The target is the flagellar hook protein FlgE from Alphaproteobacteria, possibly a single domain of it: MSAVDGIYTAYLTGVAGQGMAMFVFKDGKISGADVAGLVFSGSYNITNKKLIGEVVYQMPAGSTSITGASFDQHSDNIVVPLELPEIIDPTETYRINTPIGPLNAKFVKNTGFGETDAN

The starting binder is an antibody Fv: VH: QVQLVQSGAEVKKPGSSVKVSCKASGGNPRKNAISWVRQAPGQGLEYLGWIPVYYGAKKYNEKFKGRVTITADKSTSTAYMELSSLRSEDTAVYYCARTEWGSPDGDGPLDYWGQGTMVTVSS VL: DVVMTQSPLSLPVTLGQPASISCRSSQSLLEDDGTTDLYWFQQRPGQSPRRLIYKVSNRDSGVPDRFSGSGSGTDFTLKISRVEAEDVGVYYCMQDRYSPTTFGQGTKLEIK

The predicted pose of the binder on its target:
Amino acid sequence: MSAVDGIYTAYLTGVAGQGMAMFVFKDGKISGADVAGLVFSGSYNITNKKLIGEVVYQMPAGSTSITGASFDQHSDNIVVPLELPEIIDPTETYRINTPIGPLNAKFVKNTGFGETDAN
Amino acid sequence: QVQLVQSGAEVKKPGSSVKVSCKASGGNPRKNAISWVRQAPGQGLEYLGWIPVYYGAKKYNEKFKGRVTITADKSTSTAYMELSSLRSEDTAVYYCARTEWGSPDGDGPLDYWGQGTMVTVSS
Amino acid sequence: DVVMTQSPLSLPVTLGQPASISCRSSQSLLEDDGTTDLYWFQQRPGQSPRRLIYKVSNRDSGVPDRFSGSGSGTDFTLKISRVEAEDVGVYYCMQDRYSPTTFGQGTKLEIK
């Protein structure tokens, strides 16, 4: 079990609005959902003290992303590359360059998965 | 090497419409977003909107709402900008420009530009 | 819309001398991640614009090191340490912090 593994709240800001999502990082897999009901899945690896991964989701027809992108039709899979530090700093803002526009994100780790947290 | 090639010059009557194409080659097709910028003769640059070609989402400058339609054909990596109800003040060179989104190290917008398409609206 | 104001609008320079172009935004361009969405473009006569500088101070590949960008918040500067004949053209600043993307009016650089 990696030190990154846990349940996180993500606070997302784009040019067209703000969002909030929950992400579960466990055993190299990412699962999540946001307050609008979008569902996220993905994977990560730890390499050279960095979290390298991808998150995948779809936008429904008629929706607008907080990046400002509008979809007339249901999207194909949107693949968002991640490059984050292995230890995510809750006070830092991270730029996420999605293929439909950039976002800023803060991550707060709500819990790990052990009976006692390391620290 | 990313290259953007636009359709040829157009001469149009007031009240008609024009559709300009922009074919992107090179780079990752899933990461190419195409922006549209125009320049009236002797004037500065004016942003119209953008489209990630693969995903087909779009964003318009509100100034042009109702007159500009931006579309894409992901199978040919081609973006289109259509301007309707043309007026003489729409006479301009119309550029497409690329932004590579979806890279962790994104360095920002409009890194490659097309050659421009002159659209002349004359009565 | 964020207004981008350039000065001067016309800049005659002697070959080999420095040139400086100012750009001021009506709002801070600082992003929450600490970066600043300010860009510089060059348009040579009869050509398409070309990006020179991204995020205030970073030169694009192939841009000569005589070009440099600086500034923060609302005040930005493009400098050319030694103007060459090929530098003739119009220079634009651009912000991408706020929708819609907006450009400055342009600064026409000429050799006198």

The site includes target strand residues G68 to F71, I78, R95 and N97, along with loop residues D72, D76, N77 and T98 to G101. In the starting model, CDR-H2 lies against A69 to D72, I78, P99 and I100, CDR-H3 makes backbone hydrogen bonds with N97 and T98, and acidic CDR-L1 residues meet R95.

Binder residues carry H: or L: for the heavy or light chain and are numbered sequentially along each, while target residues have no prefix. Each mutant is compared with the parent, the best design up to that point. All structures and outcomes here come from computation, not measurement.

## H:K58Q

In CDR-H2, H:K58 makes a backbone-to-backbone hydrogen bond with S70 and a salt bridge with D72. The swap to glutamine is predicted to be neutral for binding, and the parent stays. The backbone bond survives, the salt bridge goes, and L:D32 gains a backbone hydrogen bond to T93. The charge pair appears dispensable.

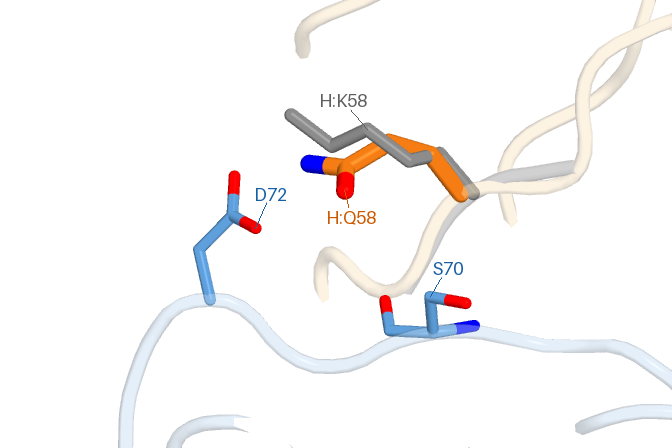
H:K58Q beside S70 and D72, with the old side chain gray, the new one orange and target residues blue. Each close-up shows one of several predicted models, with close polar atoms joined by dashes; only those that persist from model to model count as bonds in the text.

## H:P52S

H:P52, also in CDR-H2, rests against I100. The modeled complex suggests that serine tightens binding, and H:P52S is carried forward. Serine only grazes P99, but H:A57 shifts from A69 to I100 and H:K58 adds a backbone hydrogen bond to S70. Removing the rigid ring may let the neighboring residues settle against the target.

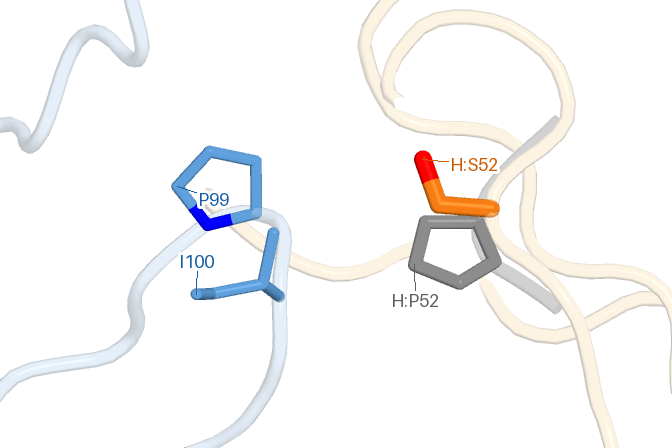
H:P52S with P99 and I100.

## H:W101L

H:W101 in CDR-H3 covers the target's P99, I100 and G101. Modeled in the complex, the leucine mutant seems no different as a binder and is not kept. Leucine still touches P99 and I100, although H:Y55 loses I100 and the backbone bonds from H:S103 and H:P104 to N97 disappear. A large aromatic ring seems unnecessary here.

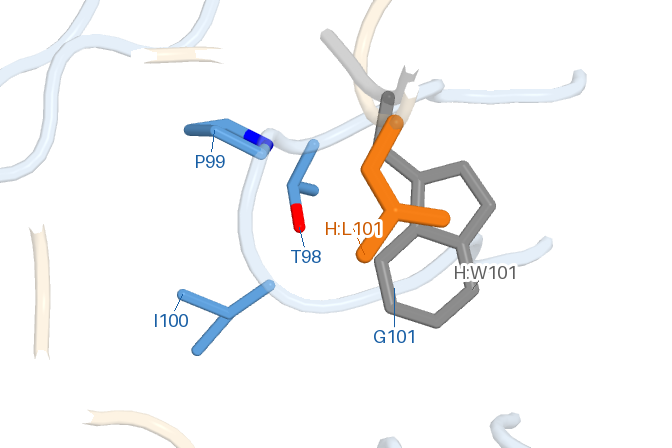
H:W101L with target residues T98 to G101.

## H:Y55W

H:Y55 in CDR-H2 sits against I78, P99 and I100. Predicted affinity after the swap to tryptophan turns out lower, so tyrosine stays. Tryptophan keeps those contacts and adds N77, but CDR-H3 loses backbone hydrogen bonds to T98 and N97. The larger ring may gain its contact at the expense of that loop's fit.

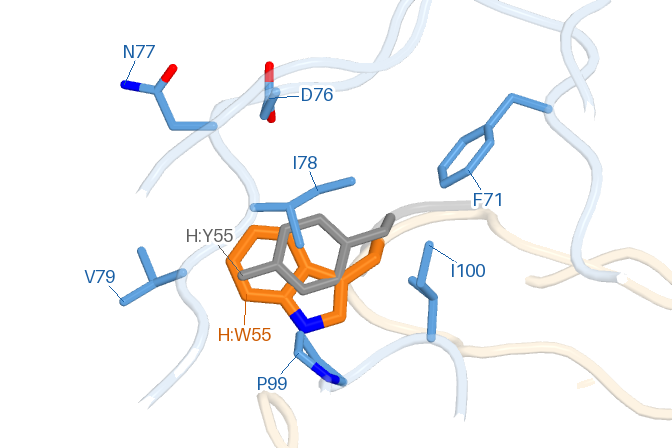
H:Y55W among residues including N77, I78, P99 and I100.

## L:S99Q

L:S99 in CDR-L3 just reaches V15. With glutamine, computed affinity shows no real departure from the parent, which is retained. The longer side chain makes fuller contact with V15, but that contact apparently contributes little.

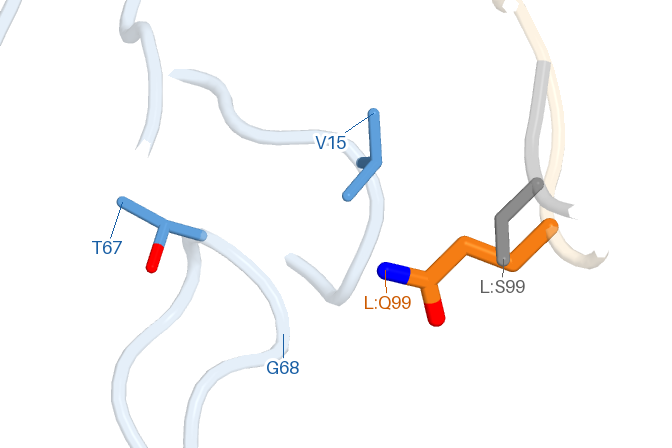
L:S99Q with V15, T67 and G68.

## H:Y55D

Aspartate replaces the H:Y55 ring that lies on I78, P99 and I100. The swap is predicted to be strongly unfavorable for binding and is dropped. The mutant cannot be placed reliably on the target, so its contacts are unknown. A short, charged side chain is probably a poor match for this nonpolar patch.

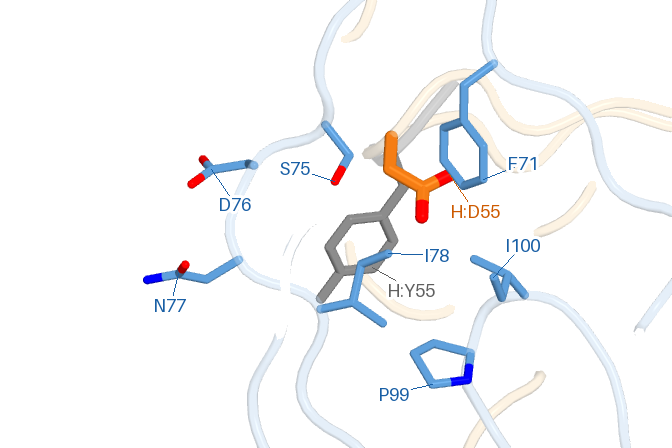
H:Y55D laid onto the parent's pose, near residues including I78, P99 and I100.

## H:S52F

H:S52 has only a glancing contact with P99. The model suggests that phenylalanine loosens binding greatly, and serine stays. The ring presses on P99 and H:W101 gains T98, but H:Y55 and H:W101 both lose I100, and H:G102 loses its backbone bond with T98. Bulk here likely pushes the surrounding residues out of place.

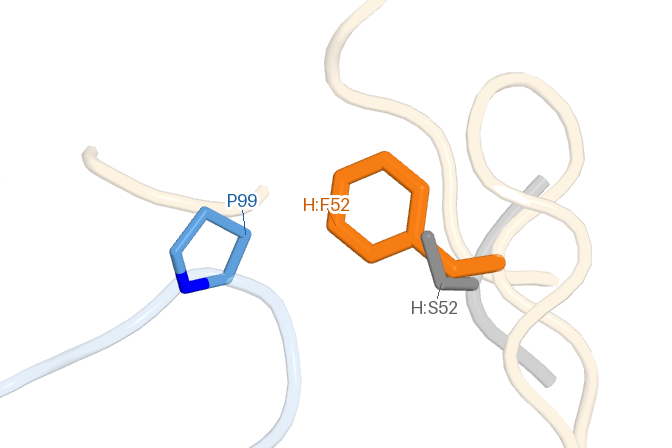
H:S52F next to P99.

## H:W101Q

Glutamine replaces H:W101, which spans the target's P99, I100 and G101. In the modeled complex this mutant is seemingly a stronger binder, and it becomes the parent. Glutamine stays against P99 and hydrogen bonds to its backbone, while H:Y55 loses contact with I100. Since leucine makes no difference, the gain plausibly comes from the polar bond more than from reduced size.

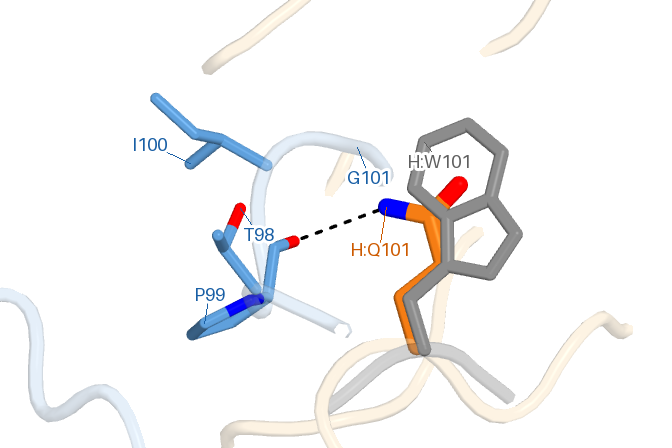
H:W101Q with target residues T98 to G101.

## H:K58I

H:K58 now has backbone hydrogen bonds with S70 alongside its salt bridge to D72. Computed affinity with isoleucine comes out lower, and lysine is kept. The S70 bonds persist without the salt bridge, and H:K59 gains contacts with T67 and A69. However, H:W50 loses A69 and H:Q101 loses its bond to P99. Glutamine gives up the same salt bridge without penalty in an earlier parent, so isoleucine's branched, nonpolar shape is the likelier problem.

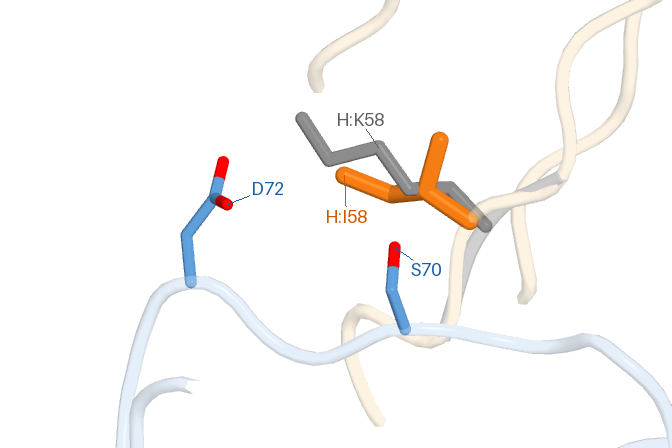
H:K58I with S70 and D72.

## H:A57P

H:A57 in CDR-H2 touches F71 and I100. With proline, expected affinity declines steeply from the parent, and the swap is discarded. No dependable pose emerges to explain the result. Proline restricts the backbone and removes its amide hydrogen, either of which could distort the loop.

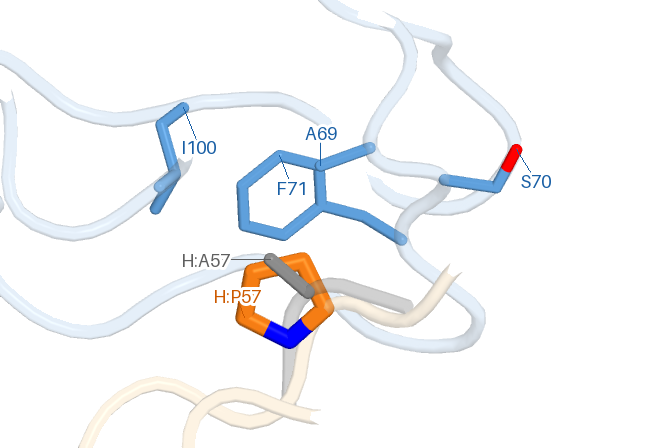
H:A57P with A69, S70, F71 and I100.

## H:Y55L

In this parent, H:Y55 contacts N77, I78 and P99 and hydrogen bonds to the N77 backbone. Leucine is predicted to be highly unfavorable and is not adopted. It touches D76, I78 and P99 but makes no bond to N77, and the bond from H:Q101 to P99 also goes. Nonpolar character alone seems insufficient to replace tyrosine's ring and hydroxyl.

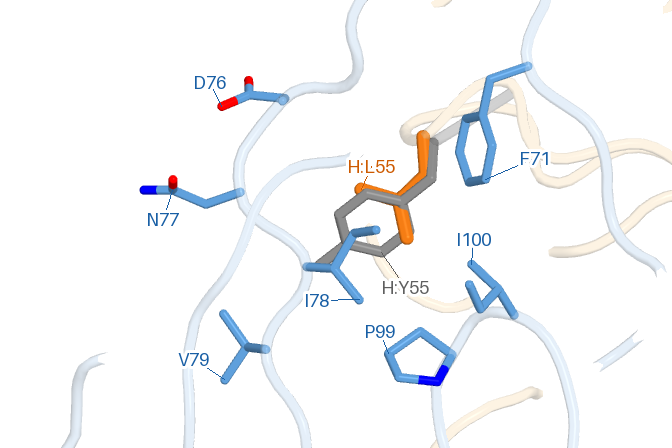
H:Y55L among residues including D76, N77, I78 and P99.

## H:S103L

H:S103 in CDR-H3 bonds to N97 through its backbone. The modeled complex suggests that leucine loosens binding sharply, so the parent stands. The N97 bond remains and L:D33 gains a salt bridge with R95, but H:Q101 loses its bond to P99. Leucine finds no packing partner on the target and may instead disturb the loop's shape.

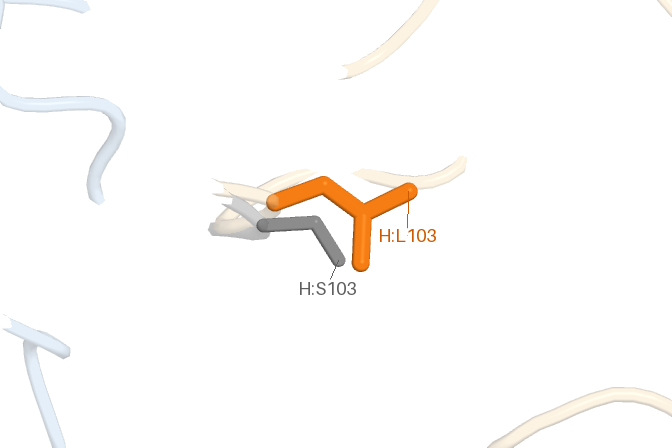
H:S103L, with no target residue close enough to be drawn.

## H:A57G

Glycine removes the methyl group of H:A57, a residue that rests on F71 and I100. As modeled, the mutant appears to be a stronger binder, and the swap is carried forward. Glycine only brushes A69, S70 and F71, and H:K58 loses its additional bond to S70. These contacts do not explain the gain, though a need for backbone freedom would fit both this result and the proline one.

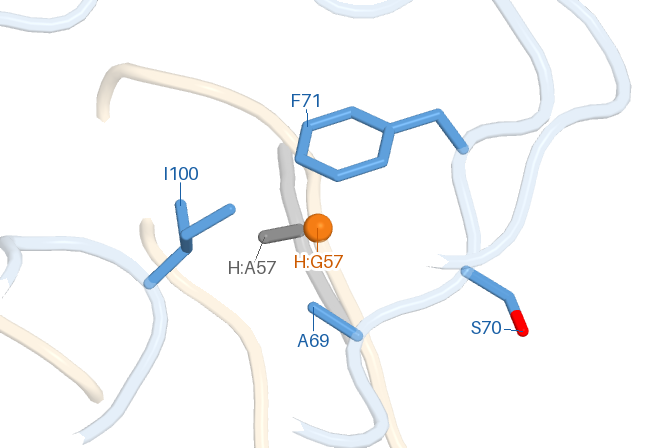
H:A57G with A69, S70, F71 and I100.

## H:S103L with H:G57 in place

The leucine swap recurs in the new parent, where H:S103 still makes its backbone bond to N97. Predicted affinity again turns out lower, though less drastically, and serine stays. The N97 bond holds, while H:Q101 gains contact with I100 and again loses its bond to P99. The repeat supports an indirect effect on CDR-H3.

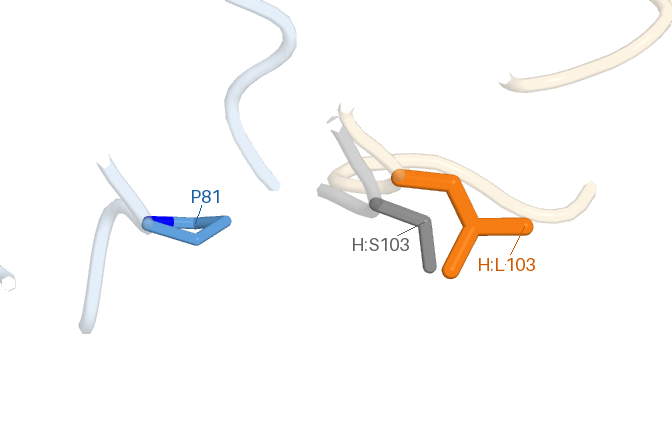
H:S103L near P81.

## L:D32L

L:D32 in CDR-L1 lies against T93. With leucine, expected affinity is about level with the parent, and the swap is not kept. Leucine touches N104 as well as T93, but neither the added contact nor the lost charge seems to matter much.

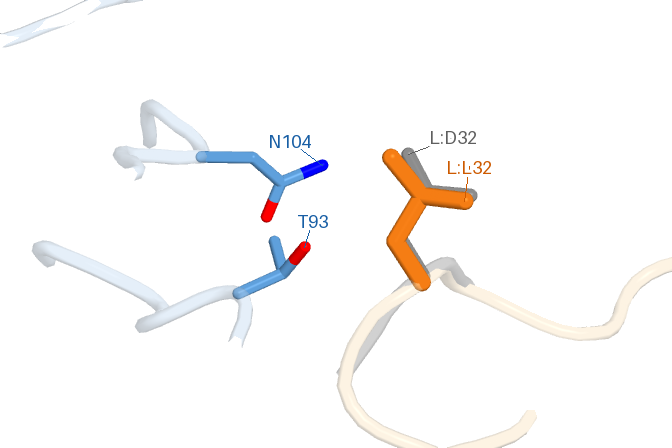
L:D32L with T93 and N104.

## The resulting design

The best design is H:P52S/H:A57G/H:W101Q: VH: QVQLVQSGAEVKKPGSSVKVSCKASGGNPRKNAISWVRQAPGQGLEYLGWISVYYGGKKYNEKFKGRVTITADKSTSTAYMELSSLRSEDTAVYYCARTEQGSPDGDGPLDYWGQGTMVTVSS VL: DVVMTQSPLSLPVTLGQPASISCRSSQSLLEDDGTTDLYWFQQRPGQSPRRLIYKVSNRDSGVPDRFSGSGSGTDFTLKISRVEAEDVGVYYCMQDRYSPTTFGQGTKLEIK

It is predicted to bind far better than the starting Fv, and its interface is modeled with confidence.

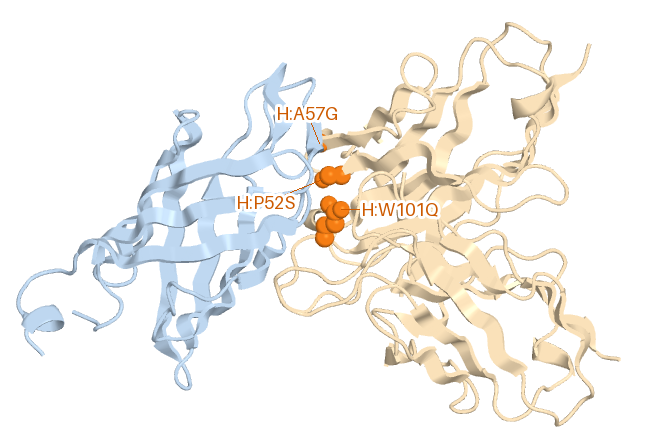
The whole final complex, with the target pale blue, the binder pale orange and side chains that differ from the start as orange spheres.

## What this target wants

The predictions favor an interface carried by CDR-H2 and CDR-H3 around P99 and I100. At H:55 they favor tyrosine, which covers I78, P99 and I100 and bonds to the N77 backbone. At H:101 they favor glutamine, which bonds to the P99 backbone. Small residues do best nearby, with serine at H:52 and H:103 and glycine at H:57. H:58 pairs with S70 through its backbone and accepts a long polar side chain, either lysine or glutamine.

The final model also places H:W50 on A69 and I100, H:G102 against the T98 backbone and H:P104 on P81, with salt bridges from H:K74 to D76 and from L:E31 to R95. These binder positions are untested, so their side-chain preferences remain open.

The predictions argue against bulk at H:52 or H:103, proline at H:57, isoleucine at H:58, and tryptophan, leucine or aspartate at H:55. Extra contact from L:32 or L:99 brings no computed benefit. Overall, they favor unobstructed heavy-chain loops and hydrogen bonds to the target's backbone over larger nonpolar side chains.